The target is the N-terminal domain of an actinomycete HflX, a member of a family of GTP-binding proteins known for associating with ribosomes. The binder is an antibody Fv, one heavy and one light variable domain, and residues are counted straight through each chain as shown rather than by an antibody numbering scheme. Every structure and every outcome described here comes from computation, and nothing has been measured at the bench.

Target domain: MVLAGKDALLVGYFSAEQKRYTVLMDELAAAVETLGARVVGRSVQRRGVSDGGVRTMDRPYSSRTLVSGGKVREIASACERTGAEAVVFLNPLTDHQREVLSETFGCSVISAVDLPA

Starting antibody: VH: QVQLQESGPGLVKPSQTLSLTCTVSGYSIDLLFYWNWIRQHPGKGLEWIGYINGKGSTNYNPSLKSRVTISRDTSKNQFSLKLSSVTAADTAVYYCARRLLVSMYWGQGTLVTVSS VL: DVVMTQSPLSLPVTLGQPASISCRSSQSLLDSNGLVYLEWFQQRPGQSPRLLIYGASKRLSGVPDRFSGSGSGTDFTLKISRVEAEDVGVYYCYQRLEDVHTFGQGTKLEIK

Predicted starting complex, target first:
């Protein structure tokens, strides 16, 4: 997992209640830049407030990609346009999510929690 | 901006457990970042205690590891420090801090005195 | 454990004169990718610490250019080219190469 010299695309997934998502994305950008990466784009998905009232129907934690299928396609297209060599998620990813996303994007997928402490 | 506030008792008796809580405002603690506890001894300096990250994984200073637990309560947006079997050597100002590489935010610090 | 040793521990300086603080680590802080995990913190009286320098030599935004860091491997230096009154405080070197993070003892800078 080496970011130095790589072009990186940043991704964040947020509750609509998270008002400070742009600040969080700016912090992620600064972090990857201090590791020698170049930020070539950002993608944000915000979850609607109507999306999560029923705890017994906890679909957001599925084996899916964290983000919607439409967002996955959007990010994949951005990777091709920008030539991104890594995709860095603000959010923690399961090992399965990381593997699926890496296969789909054709490049390294990492989470911010995987960056050096 | 992110704000962190330490809270807990300012006086703890020897052999008891020091318990502190950091309340985070601005966003959820279960996203990313490293949630640290750092202390500052009178007349000595700063000592890193440990962190808990957004996945709930912890890492502790080996010199304290047998006595330290860092935990989080995502429903209250808090993370906490417990340090067991305290002595006068544990008297310090305790800081909580959030870190992502160069992006670092500190609480104000809270003095904990260990004394009979 | 990586041990961080600062020198001097007390540094009285005449206003406007240069100041130099040394830090030595017990092992190299350079990783296989060429990144250096040495940082300098400043703590002004009555305040929480703040990060000044990362990567041994890179200033954070808003840090005056009179502060400079240098060094490689195990020997590092923080310099202030012309000390100003607001520079009073304690300076710490800090390593984060491994999972265990370590501060130096601190250097108290005072105007004499």
């Amino acid at each position: 997992m080496v970011l130095a010299g790589k072009d990186a695309l940043l991704v964040g997934y947020f509750s609509a209640e998270q008002k400070r998502y742009t600040v969080l994305m700016d912090e992620l950008a600064a972090a990857v830049e201090t590791l020698g990466a170049r930020v070539v784009g950002r993608s944000v998905q915000r979850r609607g407030v109507s999306d999560g009232g029923v705890r017994t129907m906890d679909r957001p934690y599925s084996s899916r990609t964290l983000v919607s299928g439409g967002k996955v396609r959007e990010i994949a297209s951005a990777c091709e346009r920008t030539g991104a060599e890594a995709v860095v998620f603000l959010n923690p990813l399961t090992d399965h999510q990381r593997e699926v996303l890496s296969e789909t994007f054709g490049c390294s997928v990492i989470s911010a929690v995987d960056l050096p402490a | 901006q992110v704000q962190l506030q330490e809270s807990g008792p300012g006086l703890v008796k020897p052999s008891q457990t020091l318990s502190l809580t950091c309340t985070v405002s601005g966003y959820s603690i279960d996203l990313l970042f490293y949630w640290n506890w750092i202390r500052q001894h009178p007349g000595k300096g700063l000592e890193w205690i440990g962190y808990i990250n957004g996945k709930g994984s912890t890492n502790y200073n080996p010199s304290l590891k047998s006595r330290v637990t860092i935990s989080r309560d995502t429903s209250k947006n808090q993370f906490s420090l417990k340090l067991s079997s305290v002595t006068a050597a544990d008297t310090a100002v305790y800081y909580c801090a959030r870190r992502l590489l160069v992006s670092m935010y500190w609480g104000q610090g809270t003095l904990v005195t260990v004394s009979s | 454990d990586v041990v961080m040793t600062q020198s001097p521990l007390s540094l009285p300086v005449t206003l406007g004169q240069p100041a130099s603080i040394s830090c030595r680590s017990s092992q190299s802080l350079l990783d296989s990718n060429g990144l250096v995990y040495l940082e300098w913190f400043q703590q002004r009286p009555g305040q929480s610490p703040r990060l000044l320098i990362y990567g041994a030599s890179k200033r954070l935004s808003g840090v005056p250019d009179r502060f400079s860091g240098s060094g490689s491997g195990t020997d590092f230096t923080l310099k202030i080219s012309r000390v100003e009154a607001e520079d009073v405080g304690v300076y710490y070197c800090y390593q984060r190469l491994e999972d265990v993070h370590t501060f130096g003892q601190g250097t108290k800078l005072e105007i004499k």

The site is largely greasy. One helix offers the target's L24, L28, A31 and L35, with E27 as an acidic point among them and T34 near its far end. Beside it lie loop residues L90, P92 and L93, then A112 and V113, and finally the chain's tail, L115, P116 and A117. D114 adds a second negative charge. In the starting model, the heavy chain covers most of this surface with its three CDRs, while the light chain touches the tail and the end of the helix. This starting antibody is the first baseline, and each mutant is compared with the best design so far.

The first mutant combines heavy F33W with light R96Q. Heavy F33, in CDR-H1, packs against the target's L24; light R96, in CDR-L3, uses its side chain to hydrogen-bond the backbone of P116 and A117. The double mutant is expected to reduce affinity greatly, and the baseline stands. Neither new side chain settles into a dependable position in the model. Tryptophan is bulkier than phenylalanine and glutamine lacks arginine's charge, so either change could contribute, and the pair cannot be separated.

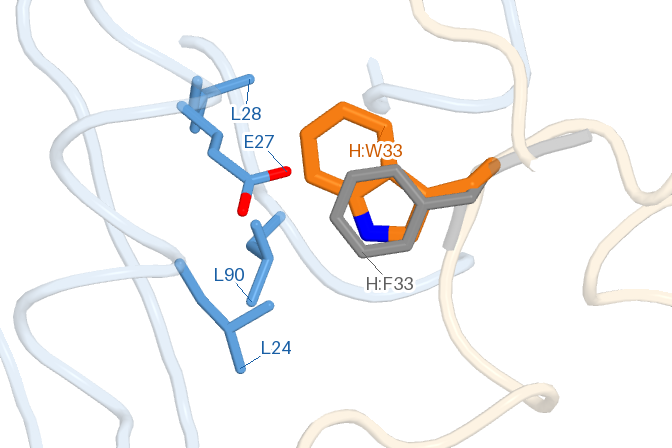
Heavy F33W laid onto the earlier design's pose, with the old side chain in gray, the new one in orange and the target's L24, E27, L28 and L90 in blue. The close-ups each come from a single predicted structure, whose polar contacts are dashed; the text goes by what most predictions agree on, which may be fewer bonds.

Next comes heavy L101P, in CDR-H3. The leucine sits against the target's A31, L35 and P116. This mutant ranks far lower in the predictions, so the baseline is kept. The proline has no reliable placement. A likely reason is that proline stiffens the loop's backbone while offering a smaller greasy surface than leucine.

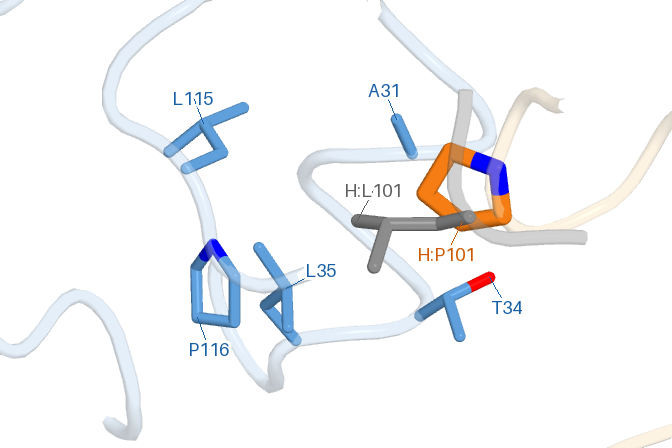
Heavy L101P beside the target's A31, T34, L35, L115 and P116.

Heavy Y105F removes only a hydroxyl group, near the end of CDR-H3, where the tyrosine makes little more than glancing contact with the target's E27. The predicted ranking hardly moves, and the baseline is retained. Phenylalanine makes the same slight contact, which suggests that the hydroxyl contributes little in this model.

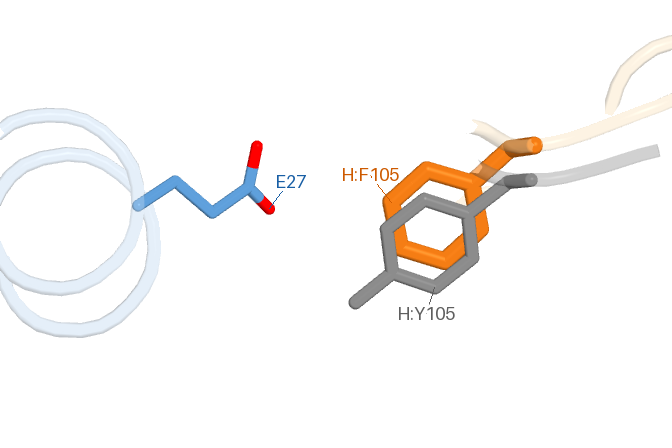
Heavy Y105F near the target's E27.

Light R96F returns to the CDR-L3 arginine whose side chain hydrogen-bonds the backbone of the target's P116 and A117. The mutant is expected to reduce affinity, and the baseline does not change. The phenylalanine cannot be placed with confidence. Here a charged, hydrogen-bonding side chain gives way to a bulky one that cannot form such bonds, a plausible cause of the loss.

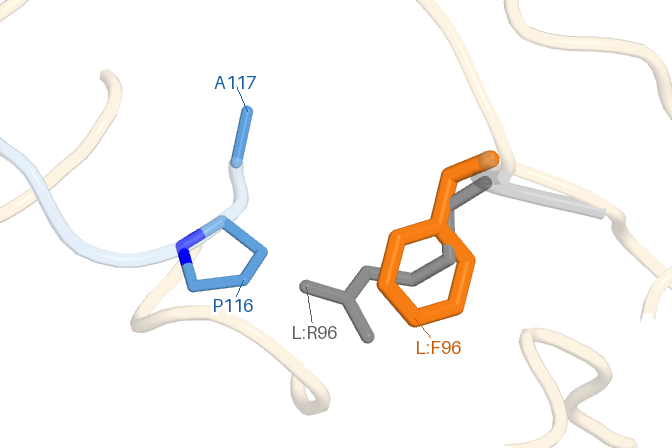
Light R96F laid onto the earlier design's pose, with the target's P116 and A117.

A further double mutant joins heavy Y105R to light Y37W. Heavy Y105 grazes the target's E27, and light Y37, in CDR-L1, only brushes P116. The modelled interface ends up about as good as before, leaving the baseline in place. The arginine finds no lasting contact, whereas the tryptophan now packs on the target's L35 and P116. That extra aromatic contact brings no overall gain, though the pairing could hide small opposing effects.

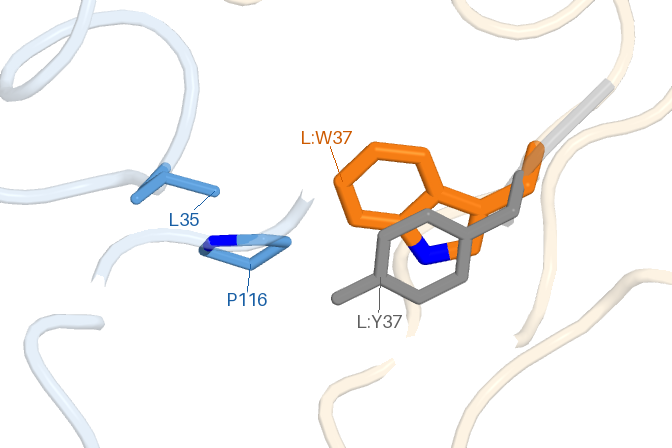
Light Y37W beside the target's L35 and P116.

Heavy S103D alters a CDR-H3 serine that both hydrogen-bonds and packs against the target's E27. The modelled interface deteriorates, and the baseline holds. No trustworthy position emerges for the aspartate. Placing a negative charge next to glutamate, itself negative, probably causes repulsion.

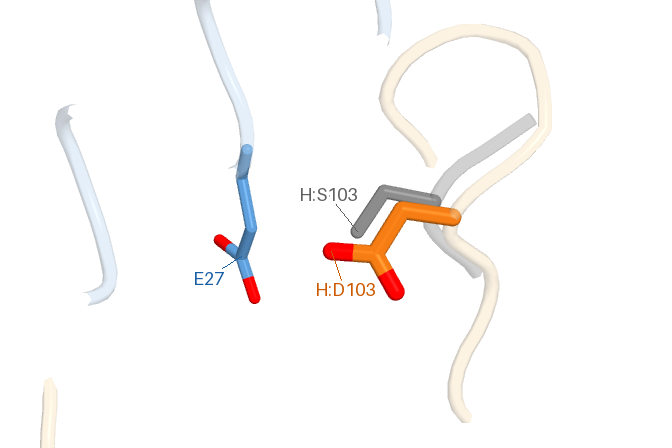
Heavy S103D facing the target's E27.

Heavy L100F enlarges a CDR-H3 side chain that rests on the target's L28 and A31. It ranks far lower than the baseline, which remains the reference. The model cannot settle the phenylalanine. Both residues are hydrophobic, so greasiness alone does not account for the result; the larger, flat ring may simply not fit where leucine does.

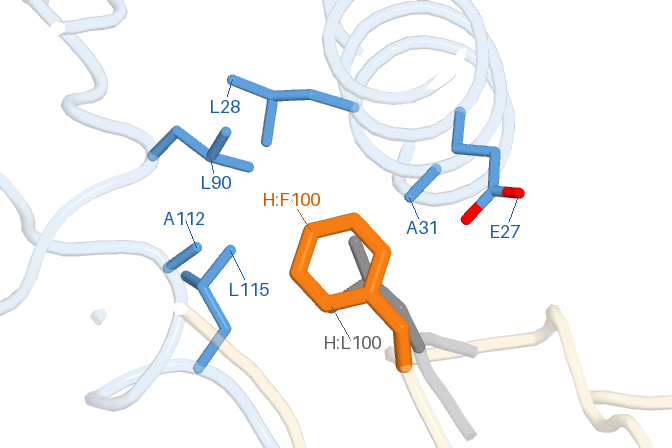
Heavy L100F among the target's E27, L28, A31, L90, A112 and L115.

The following mutant carries heavy K55R and light L35N. Heavy K55, in CDR-H2, packs on the target's P92 and V113, hydrogen-bonds the backbone of L93 through its side chain and forms a salt bridge with D114. Light L35, in CDR-L1, packs on the target's own L35. Together the mutations are expected to reduce affinity, and the baseline is unchanged. Neither replacement is placed with confidence. Arginine keeps the positive charge, while asparagine puts a polar group against a greasy neighbor, which makes the light-chain change the more suspect, but this mutant cannot prove it.

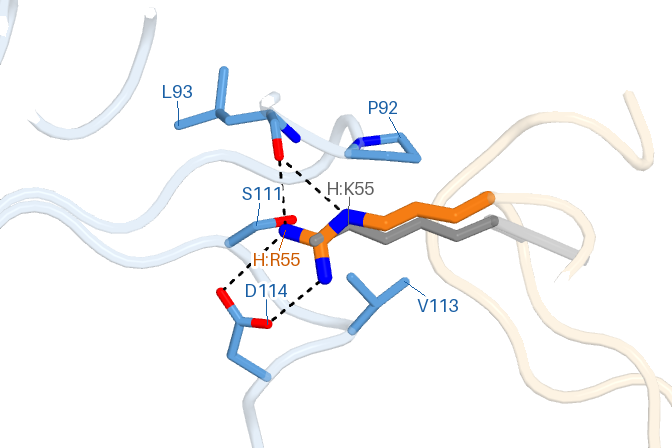
Heavy K55R near the target's P92, L93, S111, V113 and D114.

Heavy L32M swaps one hydrophobic side chain for another in CDR-H1, where the leucine packs on the target's L90 and A112. The mutant is expected to enhance affinity by a large margin and becomes the new baseline. Methionine keeps both contacts and adds the target's L24 and L28. Nearby, heavy L31 gains packing on L24, while heavy S103 loses its packing on E27. Methionine's long, flexible side chain probably lets it cover more of the greasy surface.

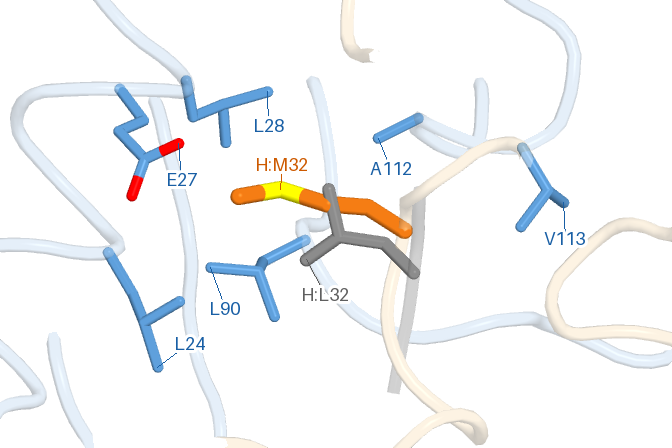
Heavy L32M among the target's L24, E27, L28, L90, A112 and V113.

On this baseline, heavy K55W is paired with heavy L101F. The lysine packs on the target's P92 and V113 and pairs with D114; the leucine packs on A31, L35 and P116. The double mutant ranks far lower, so the L32M design remains the baseline. Both aromatic side chains lack a dependable pose. Tryptophan gives up the positive charge facing D114, and phenylalanine is bulkier than leucine, but the share of each in the damage is unknown.

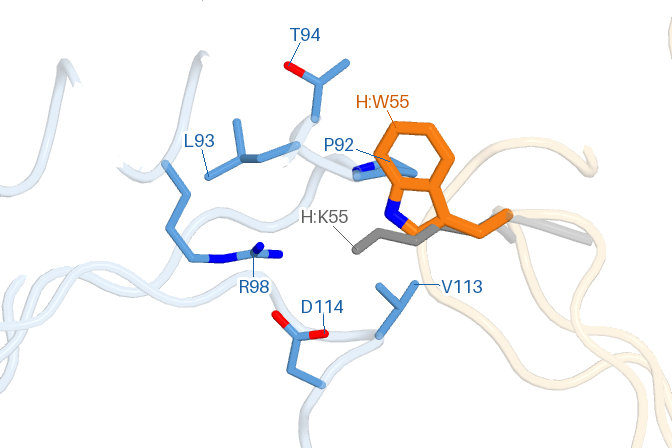
Heavy K55W near the target's P92, L93, V113 and D114.

Heavy K55R appears again, now with light R96S. The lysine's contacts are those just described, and light R96 hydrogen-bonds the backbone of the target's A117. In the predictions this mutant is roughly level with the baseline, which is kept. The new heavy arginine still packs on V113 and pairs with D114, and it hydrogen-bonds S111 and the backbone of L93. The light-chain serine only skims A117. Retaining the positive charge at heavy 55 probably helps preserve the interface, perhaps offsetting what the serine gives up.

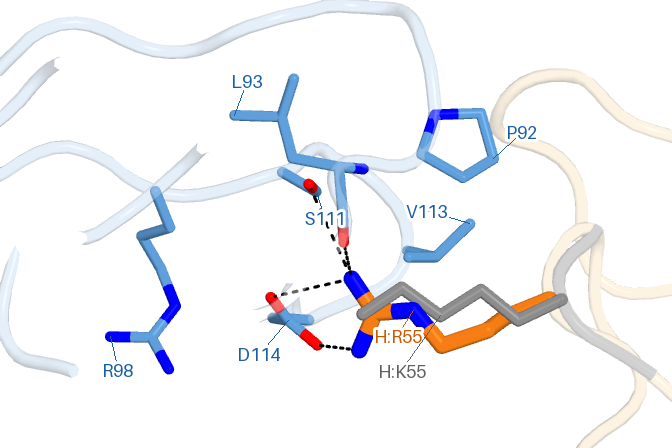
Heavy K55R beside the target's P92, L93, S111, V113 and D114.

Light Y37L replaces the CDR-L1 tyrosine that scarcely reaches the target's P116. The modelled interface improves, and this mutant is the new baseline. The leucine itself has no steady contact with the target. Elsewhere, heavy S103 regains packing on E27, but heavy Y34 loses its hydrogen bond to the backbone of V113, heavy K55 its packing on P92 and heavy L101 its packing on P116. These contacts do not explain the improvement.

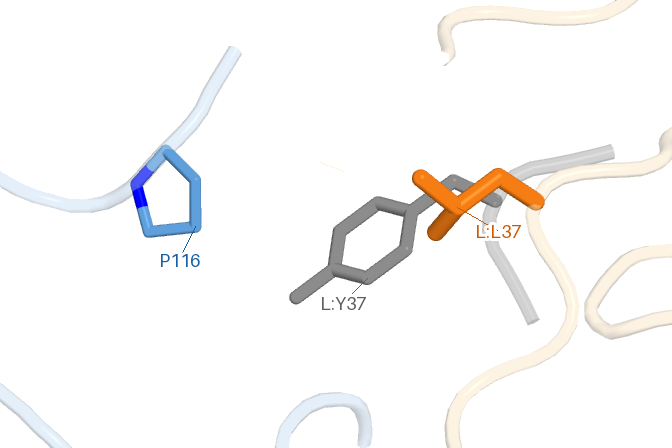
Light Y37L near the target's P116.

Another double mutant combines heavy M32A with light Y54F. The methionine packs on the target's L24, L28, L90 and A112; light Y54, a framework residue, packs on T34. The pair is expected to enhance affinity and is carried forward as the baseline. The alanine packs on N91, P92, A112 and V113, and its backbone hydrogen-bonds the backbone of L90. The light-chain phenylalanine still packs on T34. Around them, heavy L31 gains F14, heavy Y34 recovers its bond to the V113 backbone and heavy K55 returns to P92, while K55's salt bridge with D114, heavy F33's packing on E27 and heavy Y34's packing on P116 disappear. The small alanine may let the loop sit closer, but the credit cannot be divided between the two mutations.

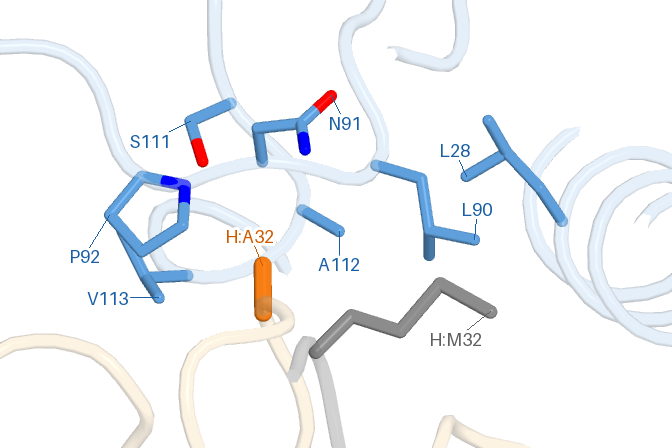
Heavy M32A among the target's L28, L90, N91, P92, S111, A112 and V113.

Heavy Y105Q tests the end of CDR-H3 once more, where the tyrosine now hydrogen-bonds E27. The mutant ranks on a par with the baseline, which stays. Glutamine makes no steady contact with the target, so the tyrosine's bond to E27 seems to add little.

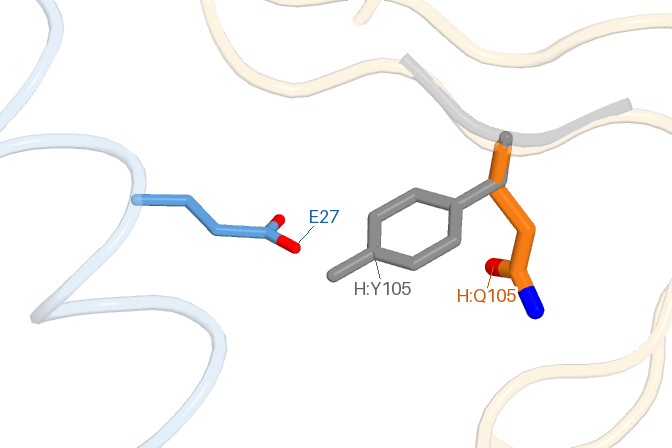
Heavy Y105Q near the target's E27.

Light L35I exchanges one branched hydrophobic residue for another in CDR-L1, where the leucine now touches the target's L35 only lightly. No meaningful change is predicted, and the baseline is not replaced. Isoleucine makes the same light contact. Heavy L101 loses its packing on P116 and light R96 its bond to the A117 backbone, yet the ranking does not register these losses. The similar size and greasiness of the two side chains fit the neutral result.

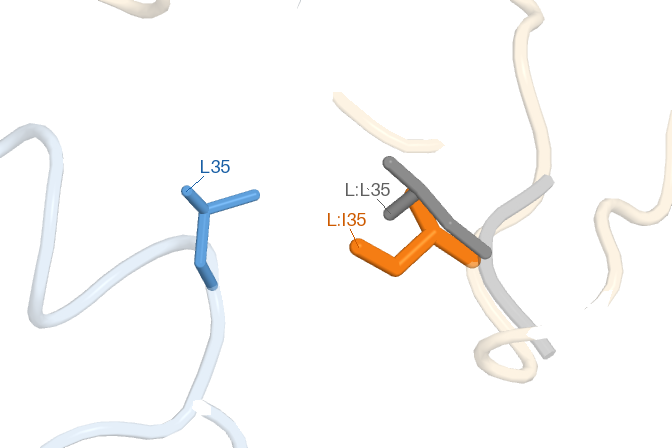
Light L35I beside the target's L35.

The overall best is therefore the mutant carrying heavy L32A, light Y37L and light Y54F, and it ranks far higher than the starting antibody in the predictions.

Final antibody: VH: QVQLQESGPGLVKPSQTLSLTCTVSGYSIDLAFYWNWIRQHPGKGLEWIGYINGKGSTNYNPSLKSRVTISRDTSKNQFSLKLSSVTAADTAVYYCARRLLVSMYWGQGTLVTVSS VL: DVVMTQSPLSLPVTLGQPASISCRSSQSLLDSNGLVLLEWFQQRPGQSPRLLIFGASKRLSGVPDRFSGSGSGTDFTLKISRVEAEDVGVYYCYQRLEDVHTFGQGTKLEIK

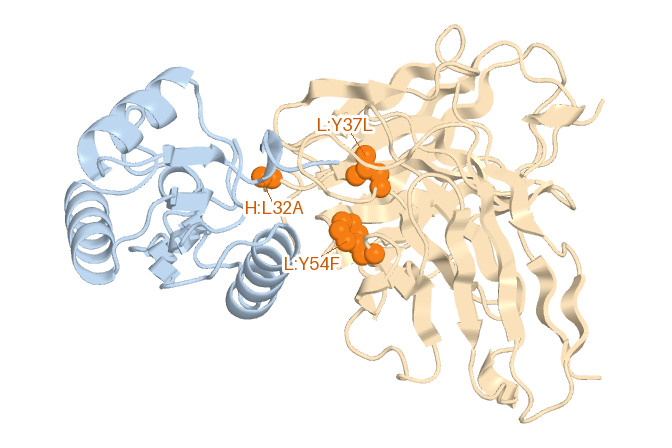
The whole final complex, with the target in pale blue, the binder in pale orange and the side chains that differ from the start as orange spheres.

What the predictions favor is a heavy chain that fits a greasy surface closely and places its few charges with care. In CDR-H3, leucine suits positions 100 and 101, which cover the target's L28, A31, L35 and tail. Phenylalanine at 100 and proline at 101 each do great predicted harm alone; phenylalanine at 101 was seen only beside K55W, so its own effect is open. Heavy 103 favors a small, uncharged serine over aspartate near E27. Heavy R98 pairs with that same glutamate in the final model, but was never varied.

At heavy 32, methionine clearly outranks leucine, and alanine does well alongside light Y54F, so a snug fit seems to matter more than sheer bulk. Heavy 55 favors a positive side chain: arginine holds level in one pairing, though not in another, and tryptophan appears only in a mutant that fares badly. Heavy Y34 is untested, but its side chain bonds the backbone of V113 and L115 in the final model. Heavy F33 packs on L24 and L90, and tryptophan there remains doubtful because it was tried only with a second mutation.

The light chain plays a supporting part. Position 35 accepts leucine or isoleucine, while asparagine is suspect but not isolated. Position 37 favors leucine for reasons the contacts do not reveal. At position 96, arginine is the safer choice over phenylalanine, although serine is tolerated beside heavy K55R. Heavy 105 is permissive, so effort is better spent elsewhere. Above all, avoid negative charge near E27 and oversized or rigid residues in the middle of CDR-H3.